Mutating a helical minibinder against YbiA

This site on the swarming motility protein YbiA, from Eubacteriales, posed a problem of mixed chemistry. Its helices displayed leucine, methionine and aromatic side chains among glutamines and serines, so a binder had to cover greasy surface while leaving polar groups with a partner or with access to water.

The target sequence, which may be one domain of the protein: MFYTADSLRRMHQGGETVDFLFFYGHQLPSDGSTTESCLSQWYPCIFEAEGILYQSMEQYMMAQKAAYLGDYRTHARILGACTPGDCKALGRMVSGFQEESWRQVREQIVLCGNFQKFLQNPPLKSFLLQTGDRVLAEASLYDRIWGIGMSKGQPGIQDLGNWRGLNLLGFALMQVRTMLRSLANQEGAGW

The starting minibinder, 64 residues long: RRFFDFEKFEELMDTVDEREFFERLNEELFELLEEALEAGSVDAVIQIMKEWLRLAILYKERNR

A model of the two together, with the target as the first chain:
């Protein structure tokens, strides 16, 4: 099942109970366990797409942005960057940036990258599938594109009418979850 | 199975309503994606998603 802001709004207004998982942060637990921090674009993980190894979704997203806008110099620097913070800073330097053009492809980029990330990392895949049908929302006070513009635990956070952000990361992750669940069910079907 | 041919796509975009054709191709890619998911074909899903992203880039290049 694919979730959209509109479909969630209709469910909420219709009185249906909606279960949420609010996530924020990319810290690795010291015990090595996989937690909701793995949903962050900054979470360190290795995955391959089209012959290139990435160290985080932030690196993937910024590399795709640079390639999409034709800035091959910045693209190479992003692939050589050591941290998600460096990738983000380089992404701001991409020449030829036009917000409307980026808006047209950013959701597709994040969906494709997260599919590879969770497909190629079994502990992360298992975590994502175990979230069931919960609505995934990035509780970032300052990120109004990928997150909801509200921090975890803030009063009214479960009321979508209060959200100040688009939650594009949360919706991408829920779509990846649906796709991975479908593939896992067919693997178990046999033949 | 044969997937989207970007060179043929560019040729067709020169001869038809660009927005309508892009929207139709996008719908066809989603139908193929659903079929690949039902078939349990990870390789097909990956290829279709690659073609879907390339279609978005191609459309943007033609519209500057």
């Amino acid at each position: 099942m694919f979730y959209t802001a509109d479909s969630l709004r209709r469910m909420h207004q219709g009185g249906e109970t909606v279960d949420f998982l609010f996530f924020y942060g990319h810290q690795l637990p010291s015990d090595g366990s996989t937690t909701e921090s793995c949903l962050s674009q900054w979470y360190p993980c290795i995955f391959e797409a089209e012959g290139i190894l990435y160290q985080s979704m932030e690196q993937y997203m910024m590399a795709q942005k640079a390639a999409y806008l034709g800035d091959y110099r910045t693209h190479a620097r992003i692939l050589g960057a050591c941290t998600p913070g460096d990738c983000k800073a380089l992404g701001r330097m991409v020449s030829g940036f036009q917000e409307e053009s980026w808006r047209q492809v950013r959701e597709q980029i994040v969906l494709c990258g997260n599919f590879q990330k969770f497909l190629q990392n079994p502990p992360l895949k298992s975590f994502l599938l175990q979230t069931g049908d919960r609505v995934l929302a990035e509780a970032s006070l300052y990120d109004r594109i990928w997150g909801i513009g509200m921090s975890k635990g803030q009063p009214g956070i479960q009321d979508l009418g209060n959200w100040r952000g688009l939650n594009l990361l949360g919706f991408a992750l829920m779509q990846v979850r649906t796709m991975l669940r479908s593939l896992a069910n067919q693997e178990g079907a046999g033949w | 199975r044969r997937f989207f041919d970007f060179e043929k796509f560019e040729e067709l975009m020169d001869t038809v309503d660009e927005r309508e054709f892009f929207e139709r191709l996008n719908e066809e890619l989603f139908e193929l994606l659903e079929e690949a998911l039902e078939a349990g074909s990870v390789d097909a899903v990956i290829q279709i998603m690659k073609e879907w992203l390339r279609l978005a880039i191609l459309y943007k290049e033609r519209n500057r």

All structures and binding outcomes described here were computed; none was measured.

The starting binder relied mostly on helix 3. Its V42, V45, I46 and M49 covered a hydrophobic patch that included target F115, L119, M179 and L183, helped by L33 and L37 from helix 2. Farther along, binder W52 and L53 lay around target Q108, I109 and C112, and binder I57 and K60 reached target Y68. Each mutant was made from the best design so far and compared with it. All mutations were in the binder.

The M49I, W52H mutant gave a large predicted loss of binding. Both original residues sat in the middle of helix 3, where M49 touched target L111, C112, F115 and M179, and W52 touched target Q108, L111 and C112. The mutant could not be placed reliably. A branched isoleucine and a smaller, polar ring probably covered this surface poorly, though the two effects could not be separated.

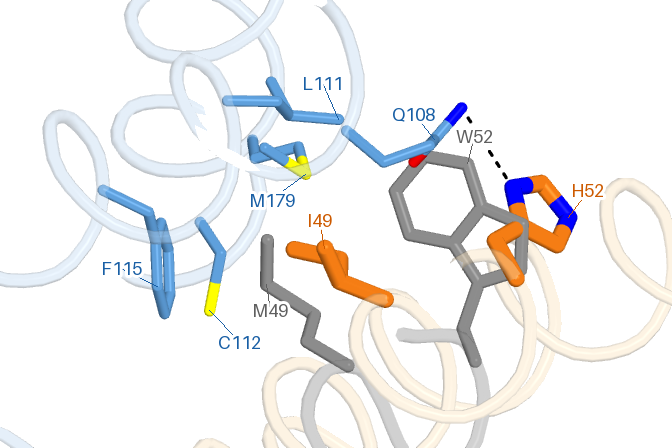
M49I and W52H near target Q108, L111, C112, F115 and M179, with old side chains in gray, new ones in orange and target residues in blue. In every panel, a dashed line is a polar contact in that particular model; the text follows the consensus of the predictions, so the two can differ.

With E38R and K60R, predicted binding was about the same. Position 38 on helix 2 went from grazing target S182 and Q186 to hydrogen bonding with Q186 through its own backbone. Binder R60 kept the lysine's contact with target Y68 but lost S101. These small exchanges brought no net benefit, and the starting design stayed.

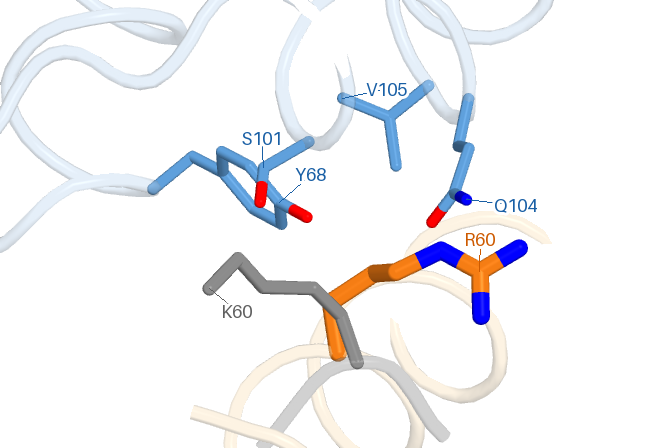
K60R beside target Y68, S101, Q104 and V105.

F22I and A56R together made predicted binding much stronger. On helix 2, F22 had made no lasting contact, whereas I22 rested on target Q104 and V105. On helix 3, A56 had only brushed the surface, while R56 reached target Y68, V105 and I109 and hydrogen bonded to the V105 backbone. Binder E18 also gained hydrogen bonds to target Y68 and S101, and the binder's R19 backbone bonded to target Q104. Engaging this end of helix 2 apparently outweighed a few packing losses elsewhere. Neither mutation could be credited alone, and both were carried forward.

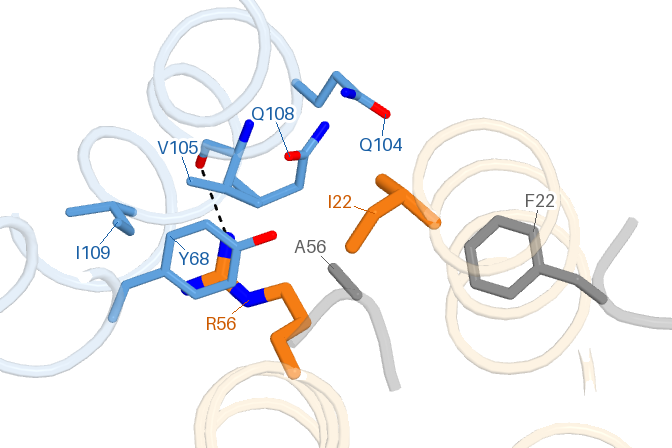
A56R and F22I with target Y68, Q104, V105, Q108 and I109.

E18Q with R56V left predicted binding essentially unchanged. Valine gave up the arginine's packing and hydrogen bond, scarcely reaching target Y68. Binder Q18, however, kept the glutamate's partners and added hydrogen bonds to target Q104 and the S101 backbone. An amide can donate as well as accept hydrogen bonds, which may have offset the shorter side chain at 56. The pair was not adopted.

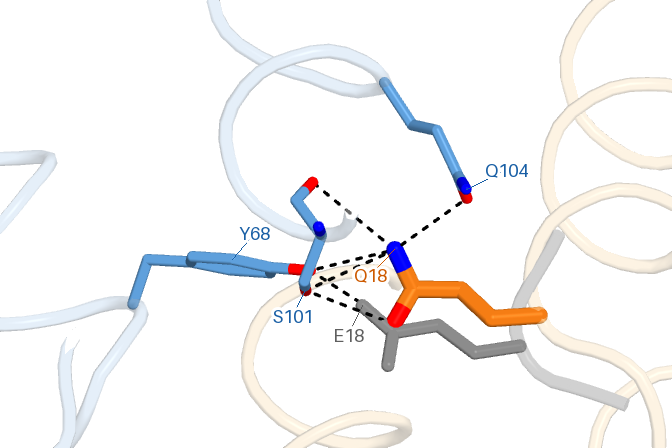
E18Q with target Y68, S101 and Q104.

E18R and L37R, both on helix 2, were predicted to diminish binding sharply. Binder E18 had hydrogen bonded to target Y68 and S101, and binder L37 had rested on target M179 and L183. No dependable complex emerged for the mutant. Arginine could plausibly have done harm at either place, by removing an acceptor for two hydroxyls or by putting charge on a hydrophobic patch.

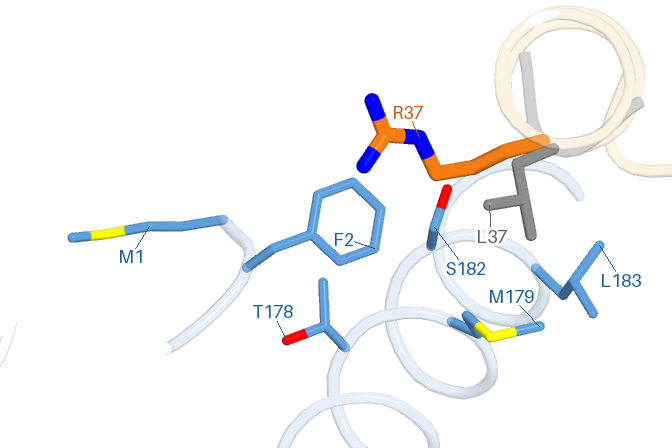
L37R, with the mutant laid onto the earlier design's pose, near target F2, M179, S182 and L183.

The F30V, I46F mutant had much weaker predicted binding. On helix 3, F46 settled against target F115, Q116 and L119, which isoleucine had only skimmed. On helix 2, however, V30 lost the phenylalanine's contact with target F2, and the hydrogen bonds from binder E18 to target S101 and binder R19 to target Q104 disappeared. Closer packing at one spot may have come at the expense of the overall fit.

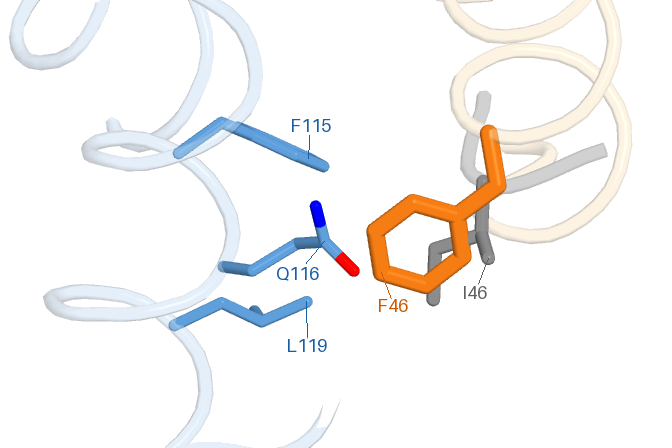
I46F beside target F115, Q116 and L119.

L53H and I57W produced no clear change in predicted binding. Both lay on helix 3. H53 preserved the leucine's packing against target I109 and C112 and added a hydrogen bond to target Y60. W57 traded packing on target A67 and Y68 for a hydrogen bond to target Y72. Binder R56 meanwhile lost its bond to the target backbone, so gains and losses may have cancelled. Neither mutation was kept.

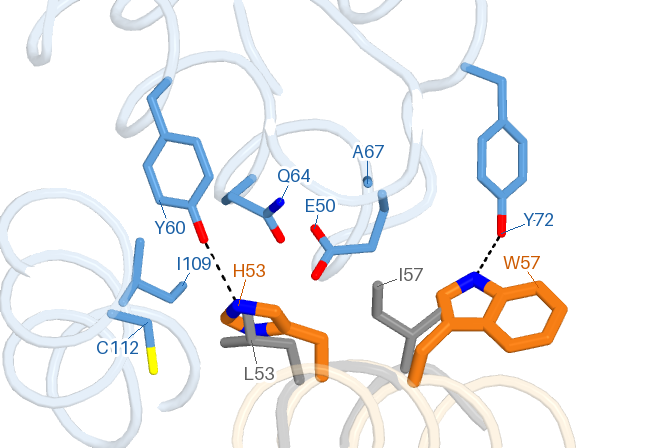
L53H and I57W among target Y60, A67, Y72, I109 and C112.

Predicted binding was weaker with I46W and K60F. The tryptophan spread much farther than isoleucine, across target A49, E50, C112, F115 and Q116. Binder F60 lay against target E100, S101 and Q104, without the lysine's Y68 contact or S101 hydrogen bond. The binder shifted, and its E18 and R19 lost their hydrogen bonds, suggesting that the rings were accommodated by disturbing the polar end of the interface.

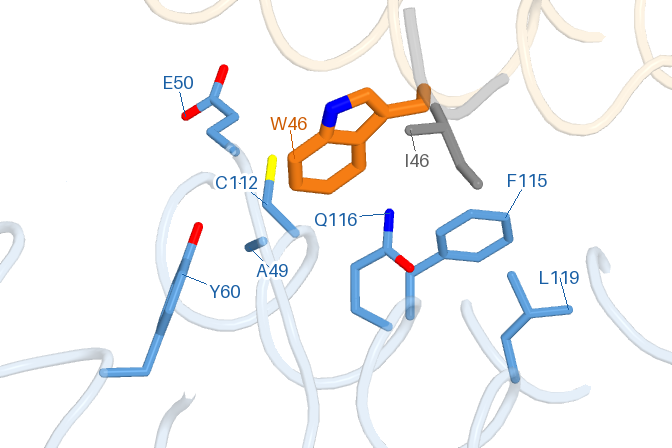
I46W with target A49, E50, C112, F115 and Q116.

V42I and I46N were roughly neutral for predicted binding. Binder I42 touched target L119 and L183 just as valine had, and N46 replaced a glancing contact with a hydrogen bond to target Q116. Such a bond may be worth little when both amides could otherwise bond to water. The best design so far remained the F22I, A56R mutant.

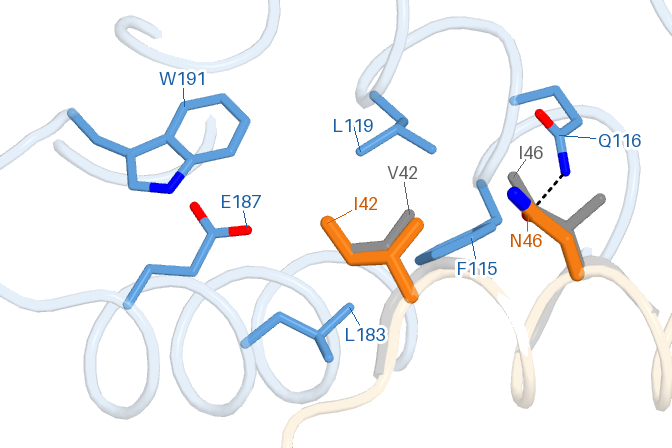
V42I and I46N near target F115, Q116, L119 and L183.

Combining V42F with K60Y brought a large predicted loss. Binder V42 had fitted against target L119 and L183, while K60, at the other end of helix 3, had lain on target Y68 and bonded to S101. The mutant's position was too uncertain to read contacts from. Crowding by either rigid ring was a possible cause.

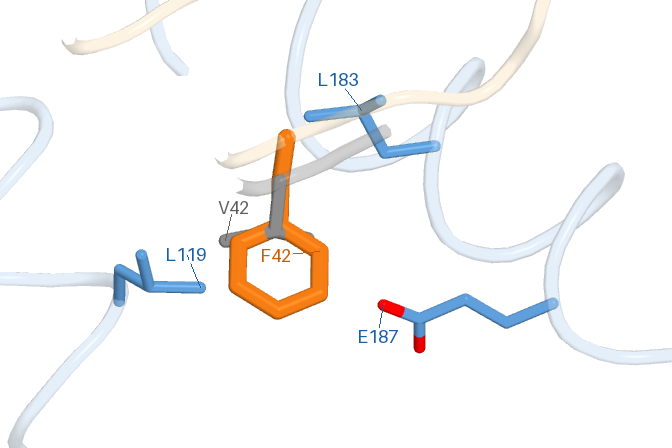
V42F with target L119, L183 and E187.

For R19K with K60H, predicted binding was far weaker. Binder K19 hardly met target Q104, where the arginine residue had both packed and made a backbone hydrogen bond. Binder H60 lay against target Y68 and L69 and bonded to the Y68 backbone instead of to S101. A looser hold on the target helix carrying S101 and Q104 may have been responsible.

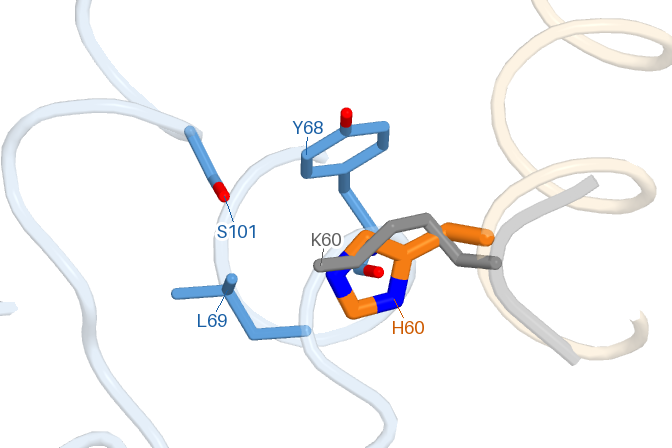
K60H beside target Y68, L69 and S101.

The F30Q, L53S mutant showed little change in predicted binding. Binder Q30 left target F2 and only grazed Q175. Binder S53 gave up packing on target I109 and C112 but hydrogen bonded to target Q64. Neither hydrophobic side chain seemed essential in this design, perhaps because position 53 had polar partners within reach. The mutations were set aside.

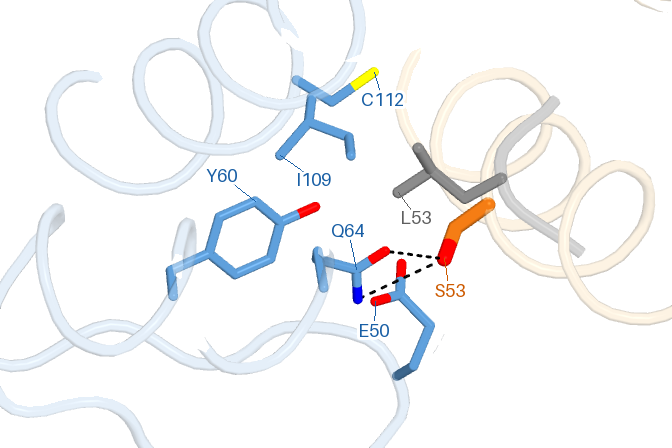
L53S among target Y60, Q64, I109 and C112.

R19K paired with L29F was predicted to boost binding. On helix 2, L29 had made no consistent contact, but F29 reached target Q108 and L111, and the neighbouring binder F30 joined it on both. Binder K19 still touched target Q104, though without the backbone hydrogen bond, and binder W52 lost target L111. The new aromatic packing was the likelier source of the gain, since R19K added no contact and had also appeared in a losing pair, but L29F was never tried alone. Both mutations entered the best design so far.

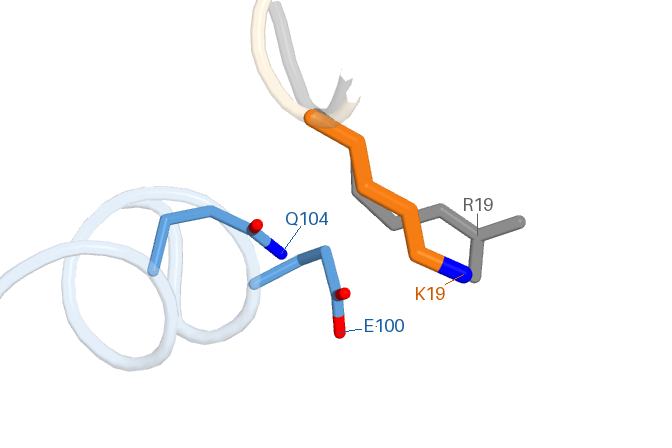
R19K with target E100 and Q104.

V45W and E61D, both on helix 3, led to a predicted loss. W45 extended the valine's contact with target F115 to M179 and L183, while D61 lost the glutamate's faint contact with target Y72. Far from the tryptophan, binder E18 lost its hydrogen bonds to target Y68 and S101. Added bulk over the hydrophobic patch may again have unsettled the polar end.

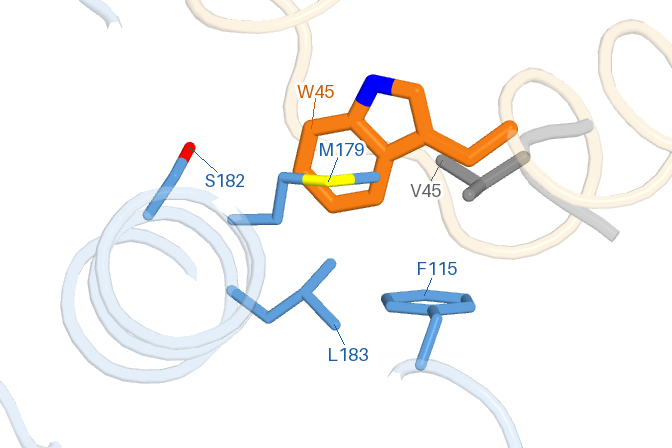
V45W near target F115, M179, S182 and L183.

Predicted binding held about level with G40T and K50H. In the loop before helix 3, T40 rested on target Q186, which glycine had barely reached. Binder H50 kept the lysine's packing on target E50 and added a hydrogen bond to it. These contacts were probably too peripheral to matter, and neither mutation was retained.

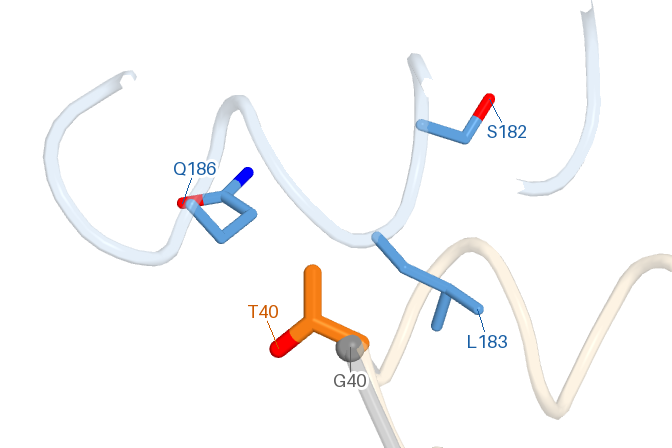
G40T beside target S182, L183 and Q186.

E38N and K50V made no appreciable difference to predicted binding. Binder position 38 stayed in marginal contact with target Q186, and V50 largely withdrew from target E50. The lysine's pairing with that glutamate therefore seemed to contribute little. The best design so far was unchanged.

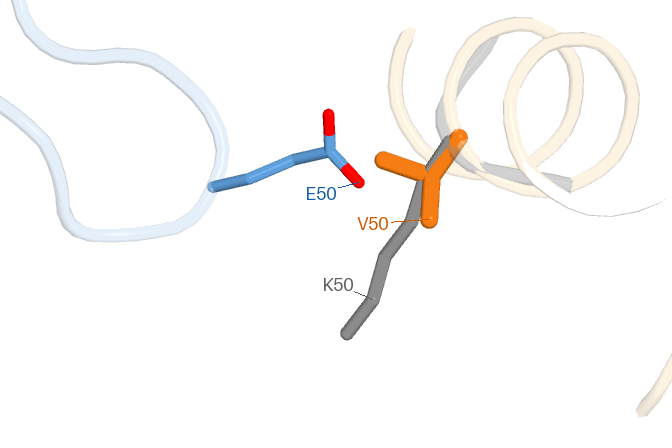
K50V with target E50.

The best design overall carried R19K, F22I, L29F and A56R. Its interface was modelled with confidence, and its predicted binding was much stronger than that of the starting design. Its sequence: RRFFDFEKFEELMDTVDEKEFIERLNEEFFELLEEALEAGSVDAVIQIMKEWLRLRILYKERNR

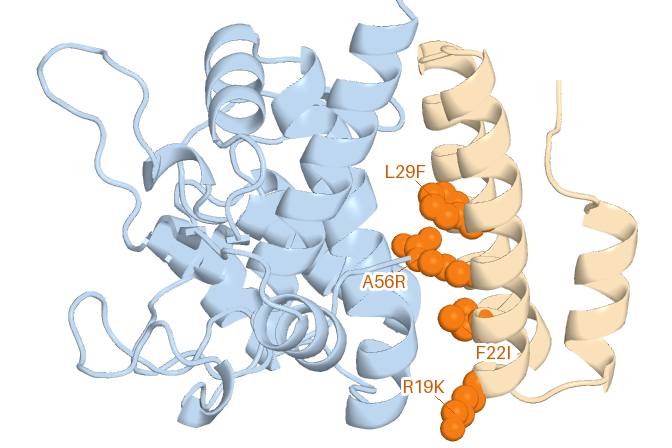
The whole final complex, with the target in pale blue, the binder in pale orange and side chains that differ from the start as orange spheres.

Taken together, the predictions favored a binder that held both ends of the site at once. At the hydrophobic end, that meant modest nonpolar side chains at binder positions 33, 37, 42 and 45, against target F115, L119, M179 and L183. In the middle, they favored binder M49 over target C112 and F115, binder W52 over target V105, Q108 and I109, and an aromatic ring at 29 beside target Q108 and L111. At the polar end, they favored binder I22 against target Q104 and V105, glutamate or glutamine at 18 to bond with target Y68 and S101, and a long, flexible, basic residue at 60. Binder R56 finished on target Y68 with a hydrogen bond to target Q64, although valine was tolerated there alongside E18Q.

The predictions disfavored replacing M49 and W52 together, arginines at 18 and 37, and rings at 42, 45, 46 or 60, although each warning rested on paired mutations. Positions 38, 40, 50, 53 and 57 accepted changes without benefit. Extra local contact was a poor guide on its own: wherever a bulkier side chain came with the loss of hydrogen bonds from binder E18, predicted binding was weaker.